# Recognition of an Enterococcus DUF1642 protein by a minibinder

The target is a DUF1642 domain-containing protein from Enterococcus, possibly represented here by a single domain. Its site combines a helical face of hydrophobic and charged residues, an exposed strand edge, and neighbouring loops.

Target sequence: MNKQELIERYKTKYAEEPKDWKHPSVNASRQDLFANFIRDLKQLDEPQAEKVEAHLAEHWNEDIGNVLWWDFPVEEPPYCGTPLDEHFPKYKTHFTTIDMPNEIEKPKRWIVKYIRPFVDEFRYYSIGDEIFDITKSSWTSDKEDAYPFTEKEKAEAVALLVDGSVEEV

The binder has 63 residues, arranged as a short strand followed by two helices joined by a loop.

Starting binder sequence: SAVLRMSPSLRRLAQTTARLAQAEARATGRPAGDPSEEVRELMYFFYLLYKAEQEEIEEEEQQ

Predicted complex (target, then binder):
Amino acid sequence: MNKQELIERYKTKYAEEPKDWKHPSVNASRQDLFANFIRDLKQLDEPQAEKVEAHLAEHWNEDIGNVLWWDFPVEEPPYCGTPLDEHFPKYKTHFTTIDMPNEIEKPKRWIVKYIRPFVDEFRYYSIGDEIFDITKSSWTSDKEDAYPFTEKEKAEAVALLVDGSVEEV
Amino acid sequence: SAVLRMSPSLRRLAQTTARLAQAEARATGRPAGDPSEEVRELMYFFYLLYKAEQEEIEEEEQQ
Repeated sequence: MNKQELIERYKTKYAEEPKDWKHPSVNASRQDLFANFIRDLKQLDEPQAEKVEAHLAEHWNEDIGNVLWWDFPVEEPPYCGTPLDEHFPKYKTHFTTIDMPNEIEKPKRWIVKYIRPFVDEFRYYSIGDEIFDITKSSWTSDKEDAYPFTEKEKAEAVALLVDGSVEEV
Repeated sequence: SAVLRMSPSLRRLAQTTARLAQAEARATGRPAGDPSEEVRELMYFFYLLYKAEQEEIEEEEQQ
């Protein structure tokens, strides 16, 4: 299976919203991680290979923490974890670091706001993008309750209806 | 030491997948090396993309 066939297969698999997990308190964090994963998958291009140094296993220590573990030649998935794990594959000879920030990069979202005439107060569109309702009950004064559009063009359409504006959040 | 060859996009994908495993480990109290079936499938998918890129790199170098 070539790279393009793999990409299309997994785009289809992850196009749906994540299902509830056994631990609902982390669903939002997992949704953000999956969105970043899908974004990265959609941005895969022709390889412009760069060299990534894999460090010898003997150079690992507890201050480094979780890393990706490799065996050469690469004939199986890398292992994510530490040598302290109960089932650590001791035949892994090298590791590469996980050097992204702890904070998860979020996909871009857009909110719609307008200034109420005569009162100089902002209002934020709080209804979803499947059924547009621009009545007073569709707006909130609390920015944190604003509906986060995933498509900028839909946010711009709502903004146009009320002579408002779109803000990236 | 050894050298891996990856596109920047694939390297980012590897890191994102590993961070998902870490987040799941924190939520469940399990080690990152014992992920759910979904996270295992994502790691295997990354591996398949890695192998496909290696074939493309080798083809390019044969020109």

All structures and binding effects described here come from computation rather than experiment. Each trial makes substitutions in the best design so far, and they are carried forward only if the variant scores above it.

## 1. Leu4 to Asp and Leu42 to Asn

This pair is predicted to bind far worse than the starting design. Binder Leu4 originally pairs its backbone with target Val52 and rests against Trp70 and Phe72. Binder Leu42, in the second helix, meets target Tyr14, Phe34 and Phe37. The variant has no reliably modelled placement, so its contacts are unknown. Polar groups are costly to bury against aromatic rings, which plausibly explains the loss.

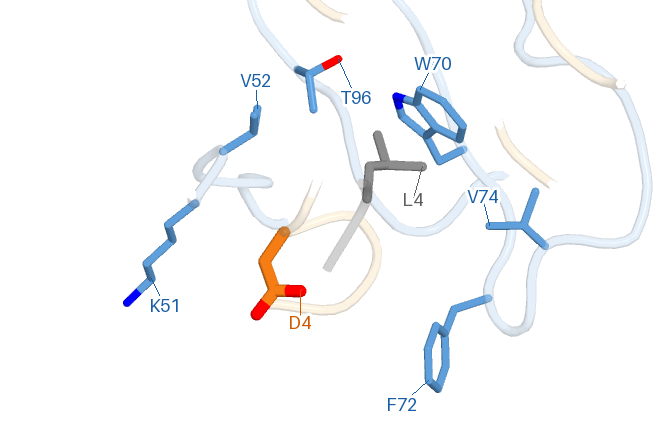
Leu4 to Asp near target Val52, Trp70 and Phe72, with the old side chain gray, the new one orange and target residues blue. Here and below, any dashes link polar atoms that lie close in one sampled model; the description keeps to bonds found in a majority of the models.

## 2. Tyr47 to Asp and Ile57 to Ala

The variant scores below the starting design. In the binder's second helix, Tyr47 lies along the target loop from Val74 to Pro77 and hydrogen-bonds to the Glu75 backbone, whereas Asp only grazes Glu75. Binder Ala57 loses the isoleucine's contact with target Ala49, and the binder shifts. A short carboxylate probably suits the acidic loop poorly, although either substitution could contribute.

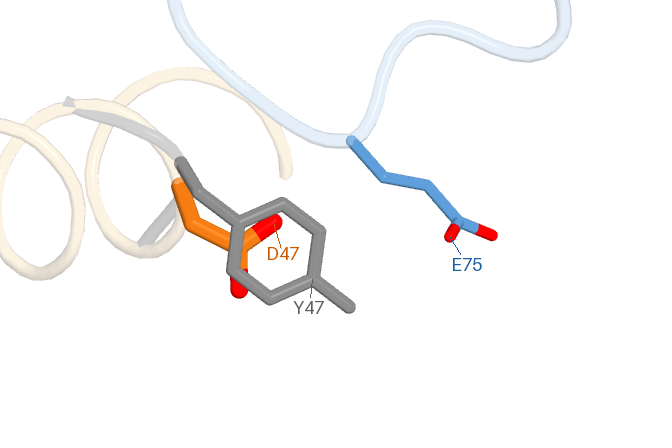
Tyr47 to Asp beside target Glu75, with the old binder superimposed on the new pose.

## 3. Glu24 to Lys and Glu53 to Arg

These charge reversals, one in each binder helix, are predicted to diminish binding sharply. Beforehand, Glu24 forms a salt bridge with target Arg30, and Glu53 with target Lys3. Afterwards, the binder cannot be placed with confidence. Replacing attraction with repulsion is a likely cause.

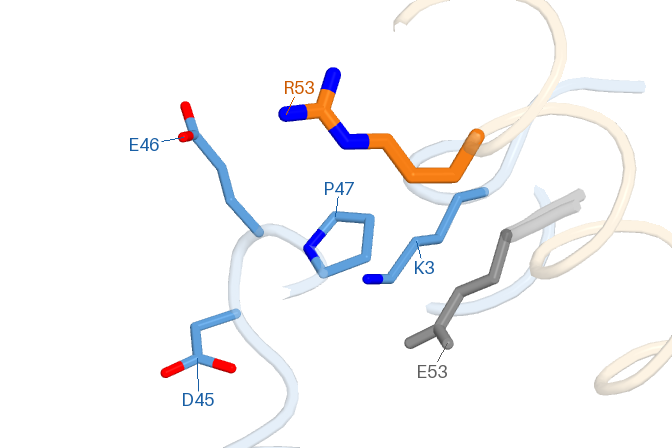
Glu53 to Arg near target Lys3 and Pro47, with the variant superimposed on the earlier design's pose.

## 4. Leu4 to Arg and Glu38 to Gln

Together these substitutions are predicted to be damaging. Binder Arg4 keeps the backbone pairing with target Val52 and the contact with Phe72, but loses Trp70. Nearby, binder Ala2 loses target Phe72 and His94. In the second helix, Gln38 exchanges target Phe34 for Pro18 and a hydrogen bond to Trp21. The result suggests that the strand needs nonpolar packing as well as backbone pairing.

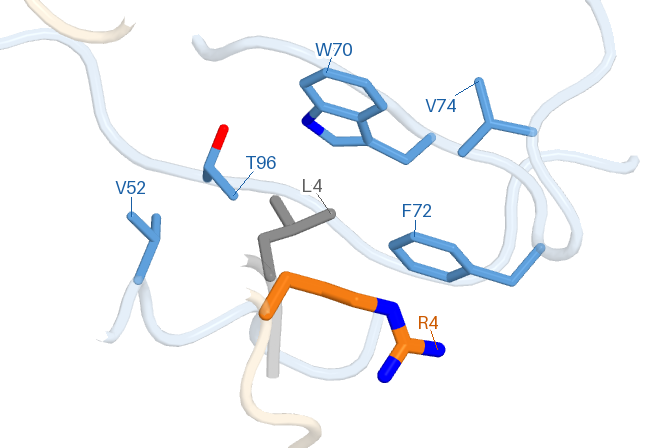
Leu4 to Arg with target Val52, Trp70 and Phe72.

## 5. Glu38 to Gln and Leu48 to Val

This combination is predicted to be tolerated, scoring about level with the starting design. Both second-helix contacts loosen: Gln38 only brushes target Phe34 and its surroundings, and Val48 scarcely reaches target Leu6. The bridge from binder Glu24 to target Arg30 also disappears, so it seems dispensable here. Tolerance of Gln38 makes Arg4 the likelier cause of the loss in trial 4.

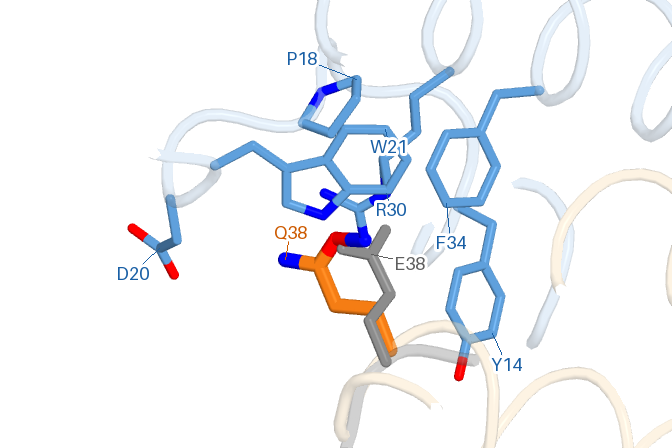
Glu38 to Gln among target Tyr14, Asp20, Arg30 and Phe34.

## 6. Arg19 to Gln and Glu53 to Asp

The resulting design is predicted to bind worse. In the binder's first helix, Arg19 rests on target Met100 and Pro101, while Gln meets Leu33 instead. Binder Asp53 loses the glutamate's salt bridge with target Lys3 and its contact with Pro47. Asp preserves the charge but is one methylene shorter, so reach may matter, although its effect is not isolated.

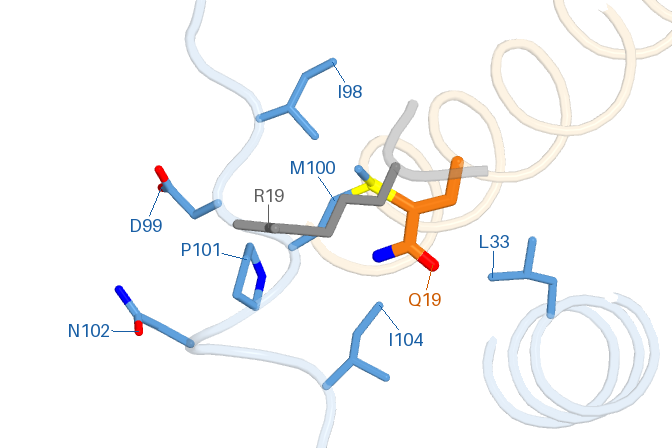
Arg19 to Gln with target Leu33, Met100 and Pro101.

## 7. Ala2 to Lys and Gln22 to Met

This pair is predicted to boost binding. On the binder strand, Lys2 retains alanine's backbone pairing with target Ala54 and its contacts with Phe72 and His94. In the first helix, Gln22 meets only target Asn66, whereas Met also reaches Cys80, Ile98 and Met100. A flexible, nonpolar side chain plausibly fits this patch better, though Lys2 may contribute. Both substitutions are carried forward.

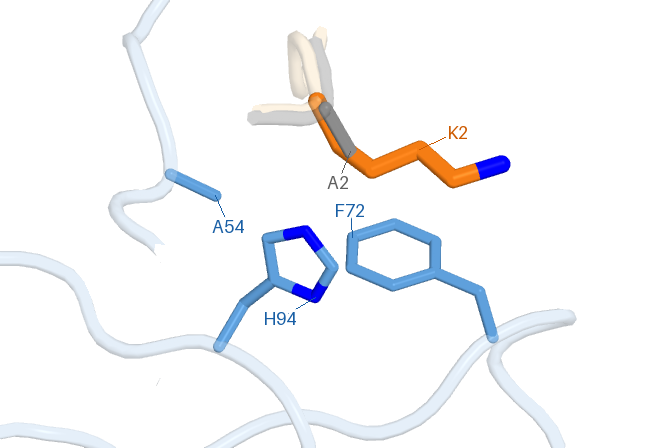
Ala2 to Lys beside target Ala54, Phe72 and His94.

## 8. Ser9 to Glu and Glu56 to Lys

The variant scores below the best design so far, that of trial 7. Early in the binder's first helix, Ser9 hydrogen-bonds to target Glu46 and the Gln43 backbone. Glu lacks serine's donor hydroxyl and merely lies against target Gln43 and Leu44. In the second helix, Lys56 trades a salt bridge with target Lys3 for contact with Pro47. Either loss of polar partners could account for the decline.

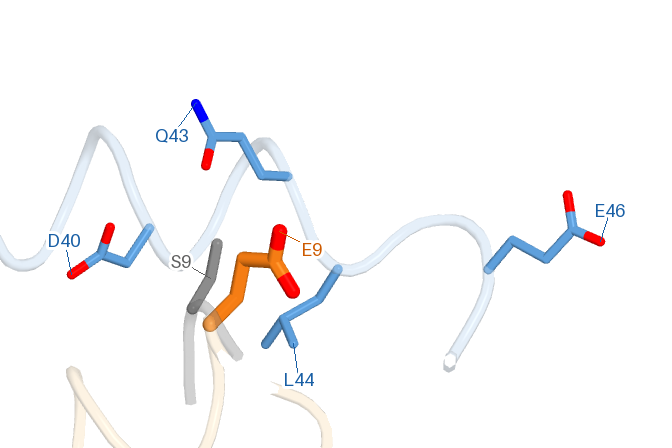
Ser9 to Glu near target Gln43, Leu44 and Glu46.

## 9. Lys2 to Pro and Ala32 to Ile

These substitutions are predicted to diminish binding. Binder Pro2 still meets target Phe72 and His94, but the backbone hydrogen bond to Ala54 is gone, consistent with proline's lack of an amide hydrogen. In the binder loop, Ala32 sits against target Cys80, which the bulkier Ile only skims. Poorer strand pairing and a poorer loop fit are both possible causes.

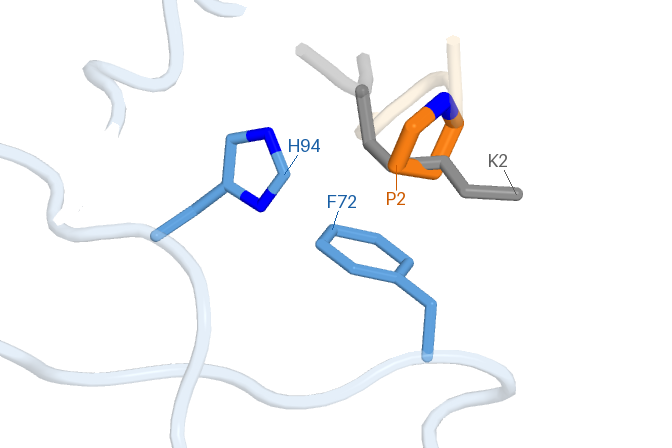
Lys2 to Pro with target Phe72 and His94, the old binder overlaid on the new pose.

## 10. Arg19 to Trp and Tyr44 to Phe

Predicted binding is essentially unchanged, and neither substitution is kept. Binder Trp19 preserves contact with target Leu33 and Pro101, adds Asp99 and Met100, and hydrogen-bonds to the Asp99 backbone. In the second helix, Phe44 rests on target Pro77 as Tyr does, suggesting that the hydroxyl is unnecessary. The added contacts bring no evident net gain.

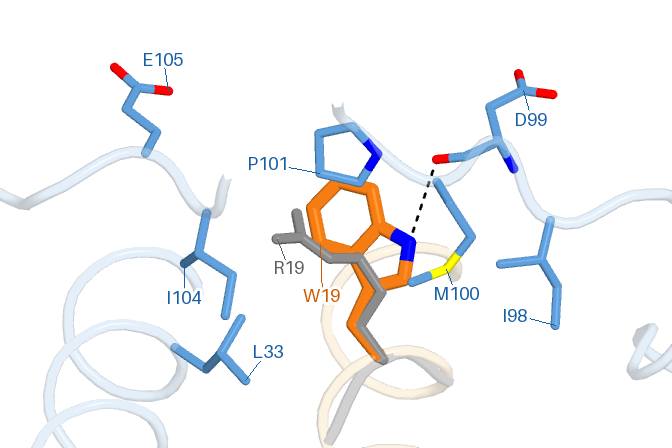
Arg19 to Trp among target Leu33, Asp99, Met100 and Pro101.

## 11. Leu20 to Val and Gly33 to Lys

This variant is predicted to bind worse. Leu20, in the binder's first helix, spans target Arg30, Leu33 and Phe34, but Val reaches only Leu33. In the binder loop, Lys33 loses glycine's backbone hydrogen bond to target Cys80. Glycine may permit a backbone shape that lysine disfavors, and the reduced packing may add to the cost.

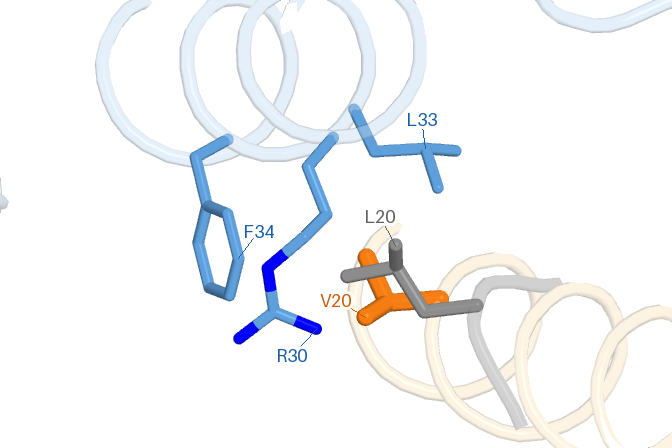
Leu20 to Val with target Arg30, Leu33 and Phe34.

## 12. Lys2 to Val and Met22 to Gln

The pair is predicted to be damaging. Binder Val2 keeps lysine's contacts with target Ala54, Phe72 and His94. Binder Gln22 retains target Asn66 but gives up Cys80, Ile98 and Met100. The contacts point toward position 22, without excluding an effect of Val2.

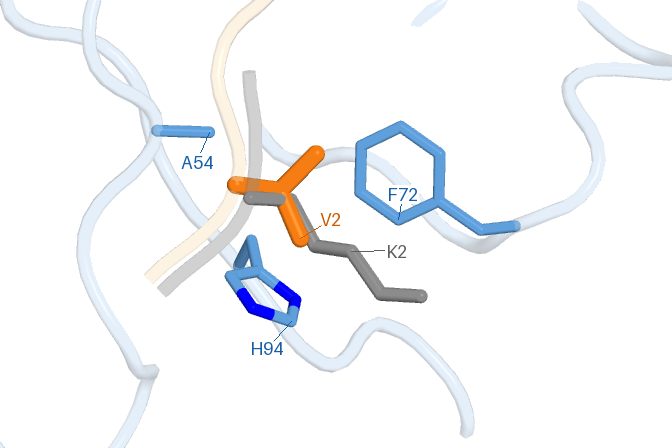
Lys2 to Val beside target Ala54, Phe72 and His94.

## 13. Met22 to Gln and Pro31 to Ser

This design also scores below the best design so far. Binder Gln22 again meets only target Asn66, while Ser31 in the loop loses most of proline's contact with target Asp85. Because Lys2 is present this time, the case for Met22 grows, although the loop substitution could share responsibility.

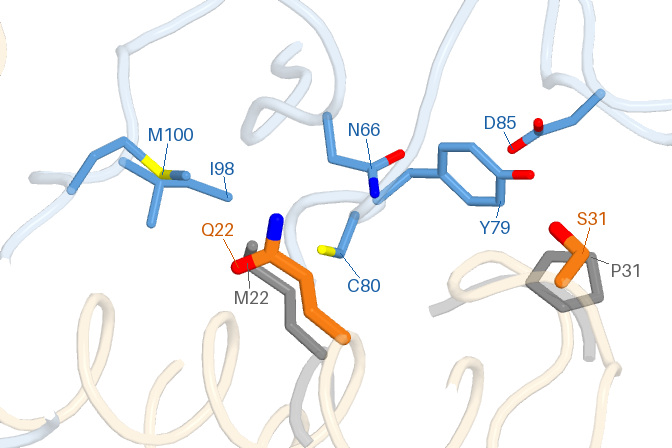
Met22 to Gln and Pro31 to Ser with target Asn66, Cys80, Asp85, Ile98 and Met100.

## 14. Met43 to Ala and Phe45 to Ala

These second-helix substitutions are predicted to be severely damaging. Binder Phe45 fits among target Leu6, Tyr10, Phe37 and Leu41, of which Ala retains only Leu6. Binder Ala43 meets target Pro77 in place of methionine's partner, Pro78. Shortening both side chains probably removes packing without supplying anything in return.

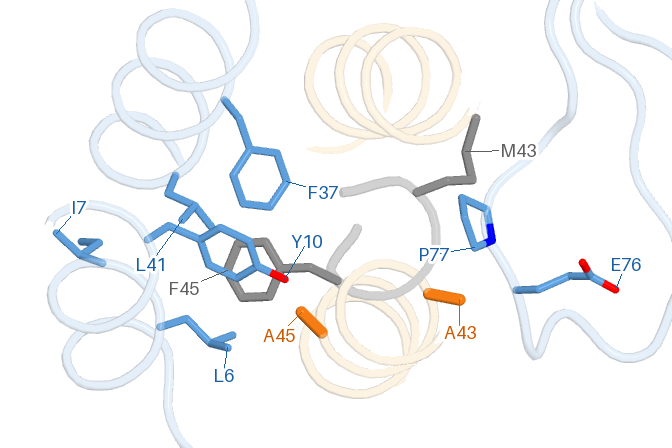
Phe45 to Ala and Met43 to Ala near target Leu6, Tyr10, Phe37, Leu41 and Pro77.

## 15. Leu10 to Phe and Glu56 to Phe

The variant scores far below the best design so far. In the binder's first helix, Phe10 touches target Leu44 just as Leu does. Binder Phe56 forfeits the salt bridge to target Lys3 and only grazes Glu46. Binder Thr16 also loses its packing against target Leu33 and Phe37. These changes do not fully explain so large a drop.

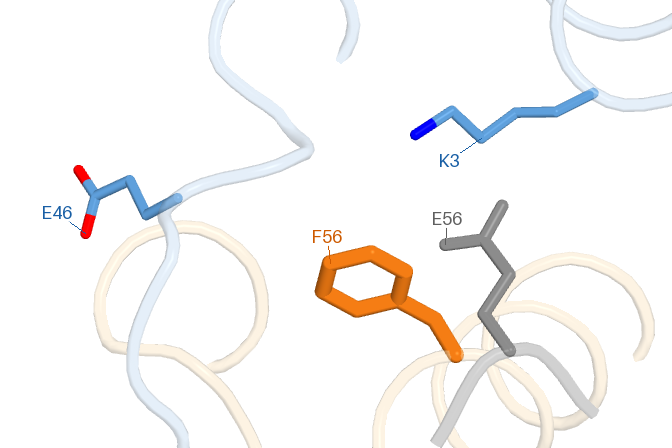
Glu56 to Phe with target Lys3 and Glu46.

## 16. Thr16 to Arg and Phe45 to Glu

Together these substitutions are predicted to be advantageous. In the binder's first helix, Thr16 contacts target Leu33 and Phe37, whereas Arg reaches Leu33, Asn36 and Met100 and forms a salt bridge with Asp40. Binder Glu45 gives up target Leu6, Phe37 and Leu41, but gains a salt bridge with Arg9 and a hydrogen bond to Tyr10.

Unlike alanine in trial 14, glutamate offers polar interactions in exchange for the lost ring. It may compensate in this way, or Arg16 may outweigh its cost. Both substitutions are carried forward.

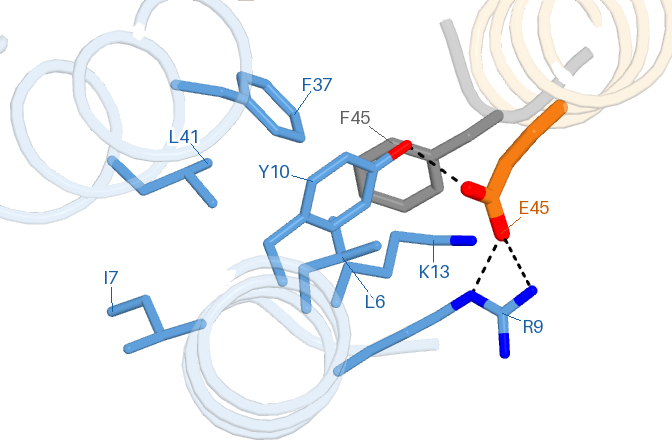
Phe45 to Glu among target Leu6, Arg9, Tyr10 and Phe37.

## 17. Val3 to Phe and Arg5 to Met

These strand substitutions are predicted to be tolerated, scoring about level with the trial 16 design. Binder Phe3 keeps target Lys51 and adds Glu53. Binder Met5 settles against target Ala49, Glu50 and Lys51, a stretch that Arg hardly touches. Extra surface contact here apparently adds little, and neither substitution is kept.

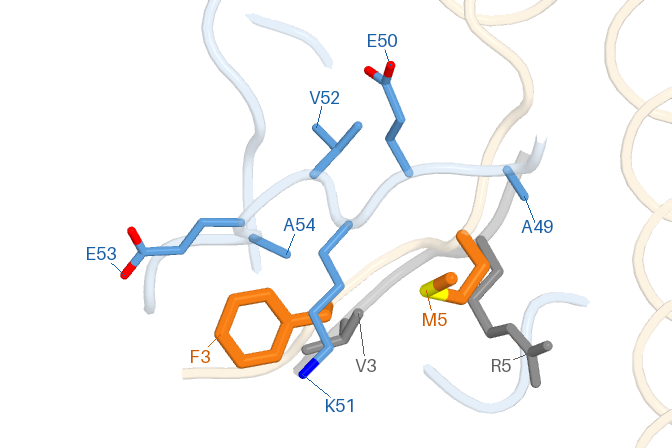
Val3 to Phe and Arg5 to Met alongside target Ala49 through Ala54.

## 18. Ser1 to Asn and Pro8 to Arg

This pair leaves predicted binding about the same. At the binder's tip, Ser1 makes only glancing contacts, while Asn hydrogen-bonds to target Glu53 and the Leu56 backbone. At the start of the first helix, Arg8 exchanges target Glu46 for Leu44 and a salt bridge with Glu50. Competition from water may offset these new interactions, and the pair is not retained.

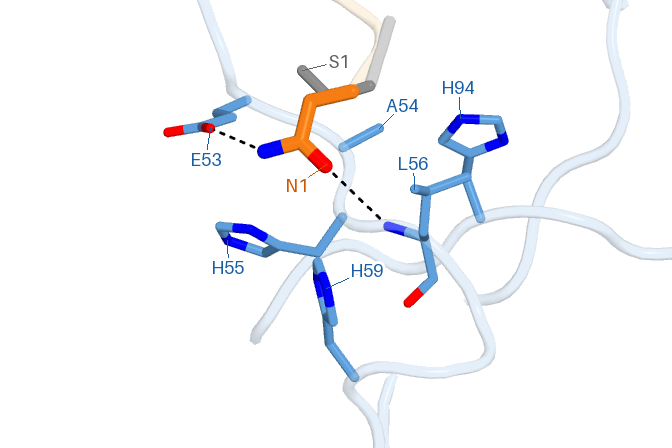
Ser1 to Asn near target Glu53, Ala54, Leu56 and His94.

## The final design and what the target favors

The overall best design comes from trial 16 and carries Ala2 to Lys, Thr16 to Arg, Gln22 to Met and Phe45 to Glu. It is predicted to bind far better than the starting design, with a confidently modelled interface.

Final binder sequence: SKVLRMSPSLRRLAQRTARLAMAEARATGRPAGDPSEEVRELMYEFYLLYKAEQEEIEEEEQQ

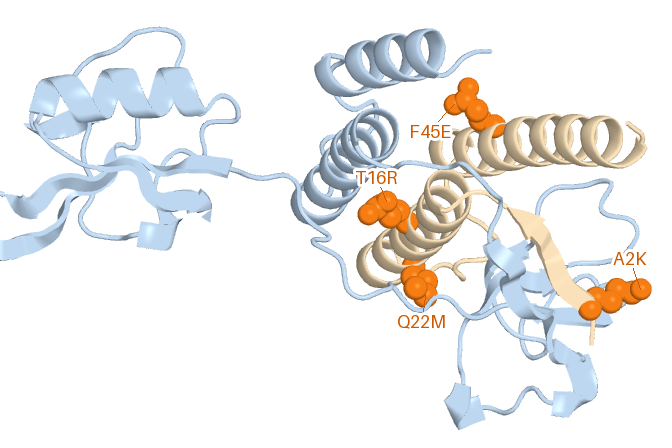
The final complex, with the target pale blue, the binder pale orange and side chains that differ from the start as orange spheres.

Because substitutions come in pairs, preferences at single positions remain inferences. The predictions favor a binder strand whose residues 2, 4 and 6 pair with the backbone of target Ala54, Val52 and Glu50, with binder Leu4 against target Trp70 and Phe72. In the helices, they favor nonpolar side chains with sufficient reach: binder Leu20 near target Arg30, Met22 beside target Cys80, and Leu42 against target Phe34. Binder Tyr47 covers the target loop around Glu75, and binder Gly33 bonds to the backbone of target Cys80.

On the target's helical face, the predictions favor complementary charges, with binder Arg16 and Glu45 together engaging target Asp40 and Arg9. Added contacts at binder positions 1, 3, 5, 8 and 19 bring no clear predicted benefit.

The predictions argue against charge at binder position 4, proline at 2, bulky residues at 32 and 33, aspartate at 47, and alanines together at 43 and 45. They also favor keeping binder Ser9, Glu53 and Glu56, although those glutamates form no salt bridge with target Lys3 in the final model.